Engineer: What is the starting design, and how does it sit on its target?

The target, a Cronobacter sakazakii metallophosphoesterase: MYQRIDGAAWRHIFIVGDLHGCLEALVSALKRERFDPRVDALISVGDLIDRGPDSLGCLRLIGKRWFFAVRGNHEAMAVEALESGDNALWAMNGGSWYFGLSEKEKHEAQAQFVRVSELPLVIEVQSHDRVGNDSNLLIVFYVQIMPDDF

The starting minibinder, 91 residues: MKEYFPISKDGIDIDLGLIFELIPALPIIPRVENGILELSVPISDDEEIRKETEEGLKKLSKKISKKYKMKVIKDEEEGAYRVTIENKNRR

Predicted starting complex, target first:
Amino acid sequence: MYQRIDGAAWRHIFIVGDLHGCLEALVSALKRERFDPRVDALISVGDLIDRGPDSLGCLRLIGKRWFFAVRGNHEAMAVEALESGDNALWAMNGGSWYFGLSEKEKHEAQAQFVRVSELPLVIEVQSHDRVGNDSNLLIVFYVQIMPDDF
Amino acid sequence: MKEYFPISKDGIDIDLGLIFELIPALPIIPRVENGILELSVPISDDEEIRKETEEGLKKLSKKISKKYKMKVIKDEEEGAYRVTIENKNRR
Repeated sequence: MYQRIDGAAWRHIFIVGDLHGCLEALVSALKRERFDPRVDALISVGDLIDRGPDSLGCLRLIGKRWFFAVRGNHEAMAVEALESGDNALWAMNGGSWYFGLSEKEKHEAQAQFVRVSELPLVIEVQSHDRVGNDSNLLIVFYVQIMPDDF
Repeated sequence: MKEYFPISKDGIDIDLGLIFELIPALPIIPRVENGILELSVPISDDEEIRKETEEGLKKLSKKISKKYKMKVIKDEEEGAYRVTIENKNRR
């Protein structure tokens, strides 16, 4: 699954590493960087959920016009657990927050996990000046998934 | 599974996955502008994470030192380490 982003459509394209439920820390970091969701884009390398305090809050980022993400390992574990009913691996890796949600919150999370299942594995950012030479950066983010994952 | 996040812009050619692996603070926000890779790395309230973050920054500096020079400023008012990385051979 592959998504291309036109770098010229945005004032700045910010990249963010793992989040693991740290939504407040993300908001603080974006304010520090003067991020403006009307004109800037944010690309996440995945791993939005698990371990930290607000995984549901981080899931709510999926669907915002300015937010793009690749599917991380923790998202893959969650989707697999919900499809199979076998939650052991996900719970061992910080997924227990899901099982403590209210029923209303679980419905919201399940809807967001449908969006997670549609996330790309690779995002490519196209950014060129009008000279058009290859010195214009092609920013490629991907999660490399080995067929033989343990 | 290996995660590979290459960035190649303005003379910067670095796998961001290396940075995310070495530095435990969350979130890290890299940006390349005018031949400089800038990192915003939060100063954690957790002393152990702060210590590991500072150690990770030192390891990163050593790993890239053949091609890049790295500067770290601790900005306590903004709550972040401000990191700049640029090619040693810049004019």

Analyst: All structures and outcomes here are computed, not measured. Binder residues 26 to 31 run from a loop into a strand alongside target residues 12 to 19, with Pro27 and Ile29 against hydrophobic side chains. Binder Phe5, Leu16 and Phe20 add nonpolar contacts, while Ser40, Glu78 and Arg82 gather around the target's Arg32 and Glu33.

Engineer: The first trial swaps serine 8 to proline and glutamate 78 to tyrosine. Ser8, in a strand, grazes target Leu137 and Leu138, while Glu78, in a loop, has a backbone hydrogen bond to target Arg32. With only these differences, would predicted binding remain the same?

Analyst: No, it would fall sharply, and the variant has no reliable placement on the target. Proline may disturb the strand, or tyrosine may suit the arginine less than an acid does. The swaps cannot be separated, and the starting design stays the parent.

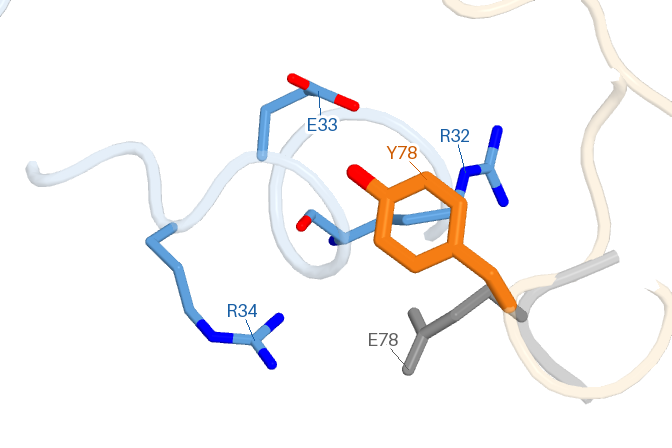
Glutamate 78 to tyrosine, overlaid on the parent's pose near target Arg32, Glu33 and Arg34, with the old side chain gray, the new one orange and target residues blue. Dashes in these pictures mark polar contacts in a single prediction; the text follows the consensus of the predictions, so the two can differ.

Engineer: Do isoleucine 28 to valine and glutamate 78 to aspartate give the target a stronger predicted partner? Loop residue Ile28 makes a backbone hydrogen bond with target Gly17, and Glu78 lies against Arg32.

Analyst: Yes, a stronger one, which becomes the parent. Both shorter residues keep those contacts. Binder Pro30 gains a backbone hydrogen bond with target Ile15, and Ser40 settles against target Glu33. The trimming may let the chains fit more closely, though neither swap can be credited alone.

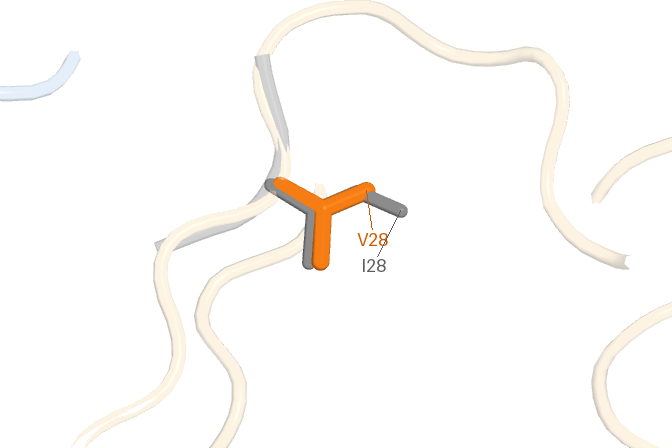
Isoleucine 28 to valine, with no target residue near enough to draw.

Engineer: Binder Asp10, in a loop, has no consistent contact, and binder Glu33, in a strand, just brushes target His12. Is predicted binding gained or reduced with aspartate 10 to asparagine and glutamate 33 to glutamine?

Analyst: Greatly reduced, so both are dropped. Each amide lightly touches target Asp134, and binder Ile29 loses target Val16. These small shifts do not explain so large a fall.

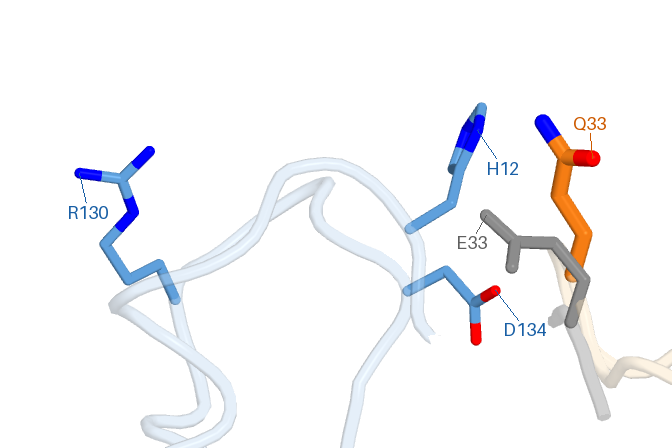
Binder glutamate 33 to glutamine, with target His12, Arg130 and Asp134.

Engineer: Strand residue Pro30 rests on target Ile15 and shares a backbone hydrogen bond with it. If proline 30 to alanine were the only change, would predicted binding hold steady?

Analyst: No, it would rise substantially, making this the new parent. Ala30 keeps the hydrogen bond but gives up the side-chain contact. Binder Ile29 reaches target Glu33, and Arg31 gains a hydrogen bond to target His12. Proline restricts the backbone and lacks an amide hydrogen, so removing it probably helps the strand lie along the target's.

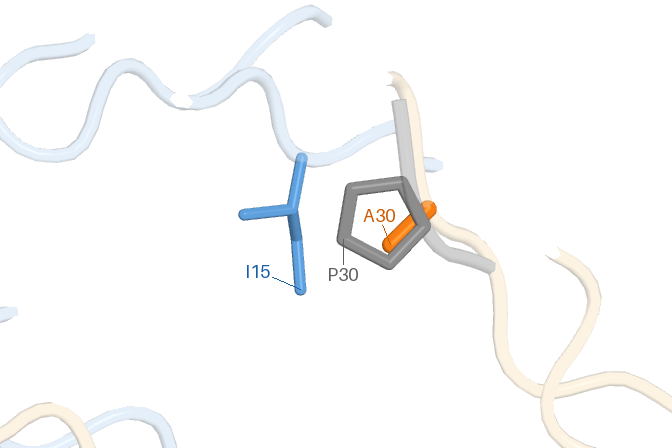
Proline 30 to alanine, beside target Ile15.

Engineer: Val28 meets target Gly17 through its backbone. Does valine 28 to aspartate make a stronger predicted partner?

Analyst: No, an equivalent one, and the parent stands. The bond to Gly17 persists, while target Arg32 trades its hydrogen bond with binder Asp78 for one with Ser40. A contact made by the backbone can plausibly tolerate quite different side chains.

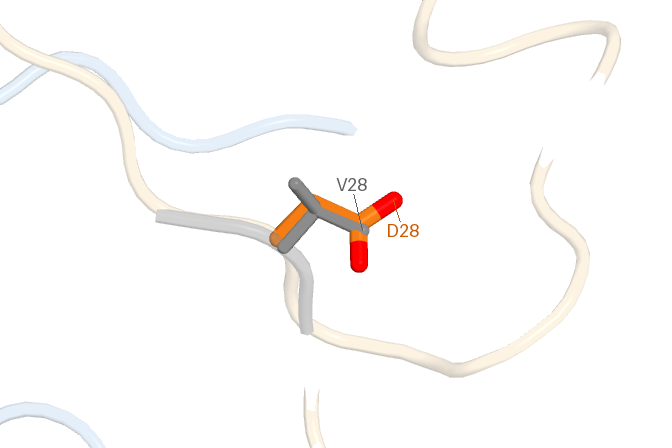
Valine 28 to aspartate, with no target residue within drawing range.

Engineer: Ile7, in the binder's first strand, only skims target Ile15 and Ile139. Is binding expected to gain or suffer with isoleucine 7 to methionine?

Analyst: Neither, so Ile7 stays. The flexible methionine lies against target Leu137 and Ile139, and binder Pro6 and Ser8 form backbone hydrogen bonds with target Val140 and Leu138. The added contacts bring no clear predicted benefit.

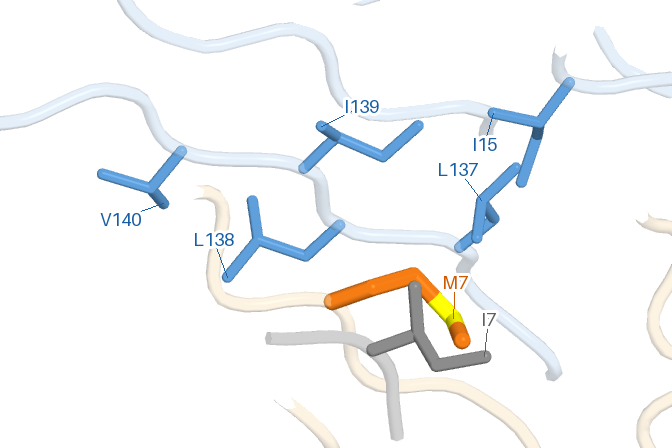
Isoleucine 7 to methionine, among target Ile15, Leu137, Leu138, Ile139 and Val140.

Engineer: Ala30 has just its backbone bond to target Ile15. With alanine 30 to glycine alone, would predicted binding remain the same?

Analyst: Yes, about the same, and the parent keeps alanine. Glycine preserves the bond, while binder Ile7 picks up target Ile139 and Ile29 picks up target Leu30. This suggests the earlier gain comes from losing proline more than from adding alanine's methyl group.

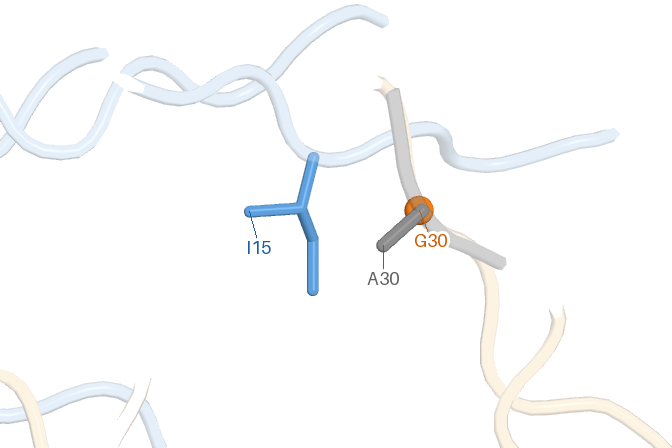
Alanine 30 to glycine, next to target Ile15.

Engineer: Binder Val32, farther along that strand, has no stable contact with the target. Does valine 32 to methionine give a stronger partner in the predictions?

Analyst: No, a comparable one, so it is not kept. Methionine finds no lasting contact either, so its extra length presumably goes unused.

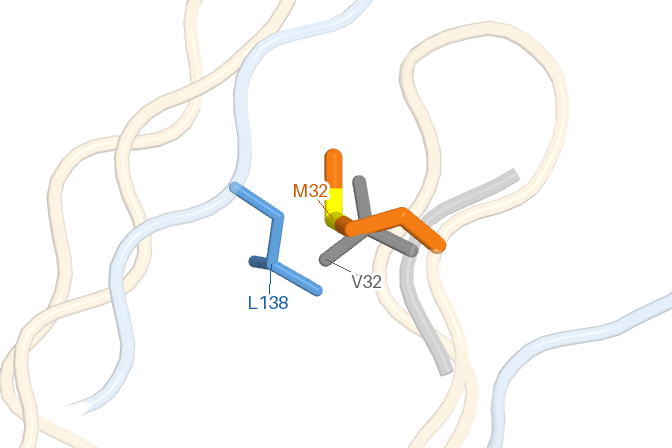
Binder valine 32 to methionine, near target Leu138.

Engineer: Is predicted binding gained or reduced with glutamate 33 to histidine, at the binder position that brushes target His12?

Analyst: Neither, and the parent is unchanged. Histidine makes no regular contact, and binder Ser40 no longer leans on the target's Glu33. In this parent, binder position 33 appears not to need a negative charge.

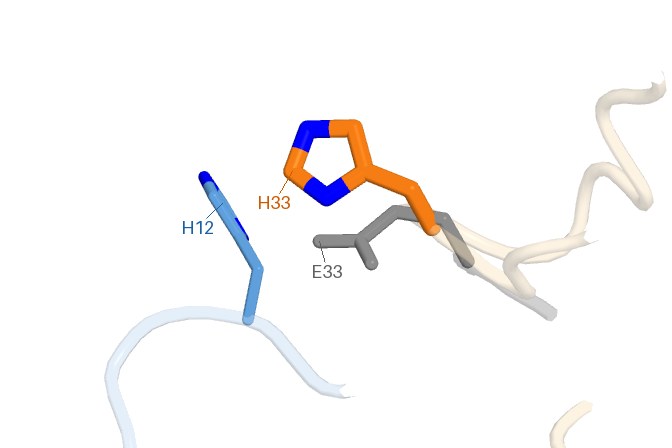
Binder glutamate 33 to histidine, near target His12.

Engineer: Strand residue Lys9 lies against target Leu137, and the binder's loop residue Leu26 against target Asp18. Would predicted binding stay level with lysine 9 to proline and leucine 26 to proline?

Analyst: No, it would decrease, so neither is kept. Pro9 sits against target Ser135 and Asn136, and Pro26 only grazes target Asp18, Cys22 and Ala25. Binder Phe20 gains target Ile15 and Val16, but Phe5 loses target Val45. Either proline could be constraining the backbone unfavorably.

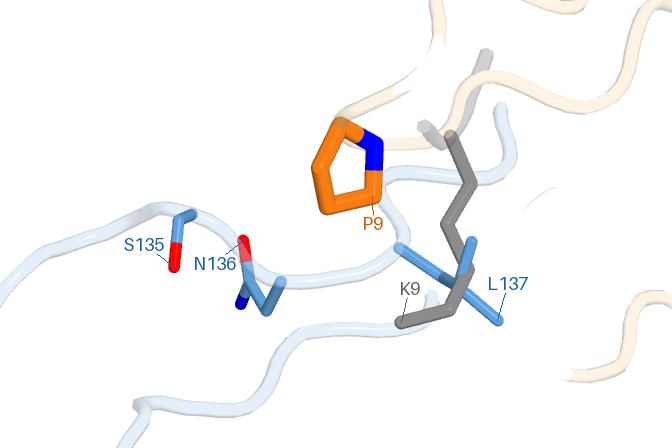
Lysine 9 to proline, with the old binder overlaid on the new pose near target Ser135, Asn136 and Leu137.

Engineer: Loop residue Pro27 nestles among target Leu19, Ala25, Leu26 and Ala29. Does proline 27 to valine offer a stronger predicted partner?

Analyst: No, an equivalent one, and proline stays. Valine keeps that patch apart from Ala29 and adds a backbone hydrogen bond with target Asp18, while binder Ser40 loses its packing against target Glu33. Either compact nonpolar residue seems to suit this spot.

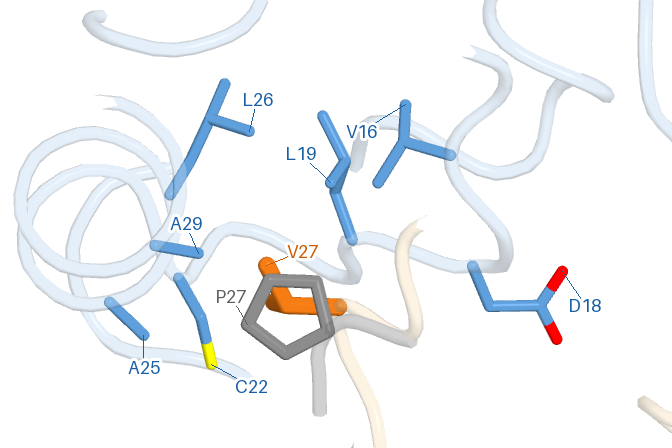
Proline 27 to valine, with target Asp18, Leu19, Ala25, Leu26 and Ala29.

Engineer: Binder Phe20, on a helix, covers target Gly17 and Val45, and binder Leu26 touches Asp18. Is modelled binding gained or reduced with phenylalanine 20 to leucine and leucine 26 to histidine?

Analyst: Neither, so the parent stands. Leu20 keeps Gly17 but loses Val45, and His26 meets target Cys22. Binder Ile7 gains target Ile15, and Ser40 hydrogen-bonds to target Arg32. Neither original side chain seems essential, although the swaps could offset each other.

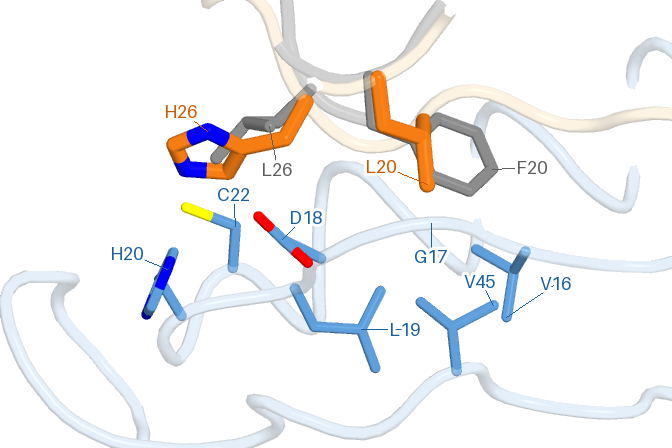
Leucine 26 to histidine and phenylalanine 20 to leucine, with target Gly17, Asp18, Cys22 and Val45.

Engineer: With Pro27 in its hydrophobic patch and Ala30 bonded to target Ile15, would proline 27 to valine plus alanine 30 to leucine leave predicted binding the same?

Analyst: Yes, about the same, and neither is adopted. The contacts shift, though. Val27 takes over the Gly17 backbone bond from Val28, and binder Leu26 moves onto target Leu19, Ala25 and Leu26. Binder Leu30 meets target Glu33 instead of Ile15, and Ile29 loses target Phe14. The segment seems to slide by one residue, keeping the patch covered.

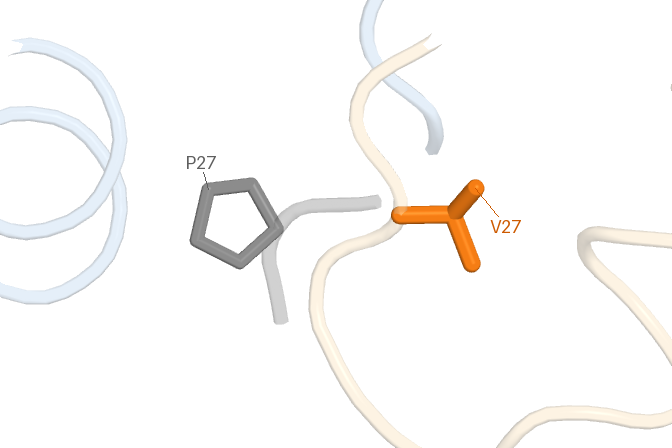
Proline 27 to valine, with the old binder overlaid on the new pose and no target residue near enough to draw.

Engineer: Strand residue Pro42 has only glancing contact with target Arg32. Does proline 42 to glutamate make a stronger predicted partner?

Analyst: No, an equivalent one, so it is set aside. Despite its opposite charge, glutamate stays at Arg32's fringe and forms no salt bridge. That arginine gains a hydrogen bond from binder Ser40 but loses Asp78's bond and Arg82's packing, changes that may roughly cancel.

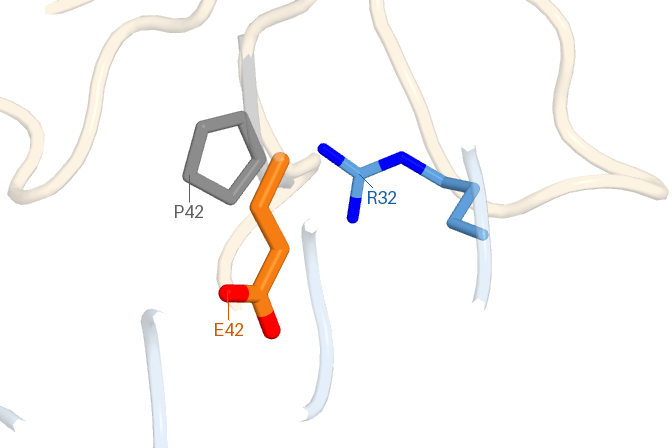
Proline 42 to glutamate, near target Arg32.

Engineer: Binder Asp10 now brushes target Asn136. Is predicted binding gained or reduced with aspartate 10 to glutamine?

Analyst: Neither, and Asp10 stays. Glutamine just skims target Ser135. Binder positions 10 and 33 each tolerate losing their acid in this parent, so the earlier fall with both amides remains unexplained.

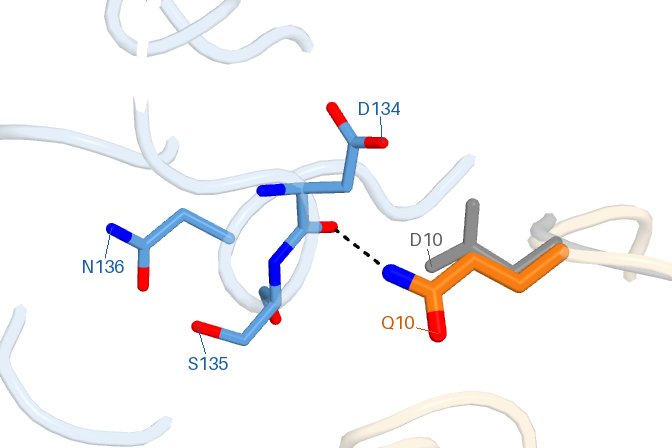
Aspartate 10 to glutamine, near target Asp134, Ser135 and Asn136.

Engineer: Which design comes out best overall?

Analyst: The one carrying isoleucine 28 to valine, glutamate 78 to aspartate and proline 30 to alanine. It has a confidently modelled interface and is predicted to bind far better than the start.

Its sequence is: MKEYFPISKDGIDIDLGLIFELIPALPVIARVENGILELSVPISDDEEIRKETEEGLKKLSKKISKKYKMKVIKDEEDGAYRVTIENKNRR

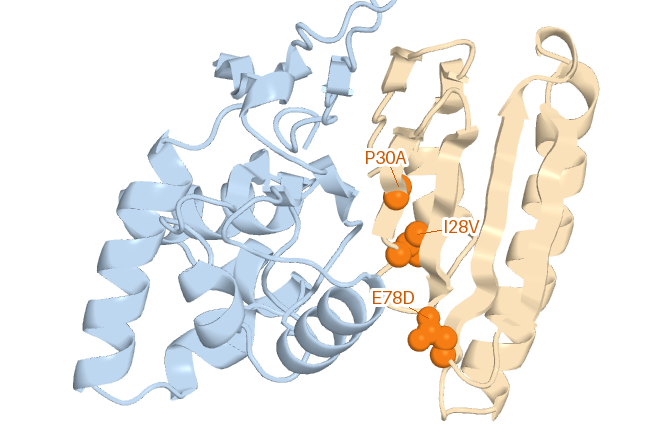
The whole final complex, with the target pale blue, the binder pale orange and side chains that differ from the start as orange spheres.

Engineer: What does this target want from a binder?

Analyst: The predictions favor backbone pairing with target Gly17 and Ile15, made here by binder positions 28 and 30. Position 28 accepts valine or aspartate, and position 30 does well with alanine or glycine.

Nonpolar side chains flank that pairing: a compact one at 27 for the patch around target Leu19, and Ile29 for target Phe14 and Val16. Binder Phe5, Leu16 and Phe20 cover target Tyr142, Ile15 and Val45. On the polar side, binder Arg31 bonds to target His12, Asp78 to target Arg32, and Ser40 and Arg82 to target Glu33. Many of these roles rest on modelled contacts alone.

The clearest thing to avoid is proline at 30. The predictions also disfavor three pairs, with no single swap shown to be responsible: Pro8 with Tyr78, Asn10 with Gln33, and Pro9 with Pro26. Single swaps at the interface's edge bring no predicted gain, even when they add contacts.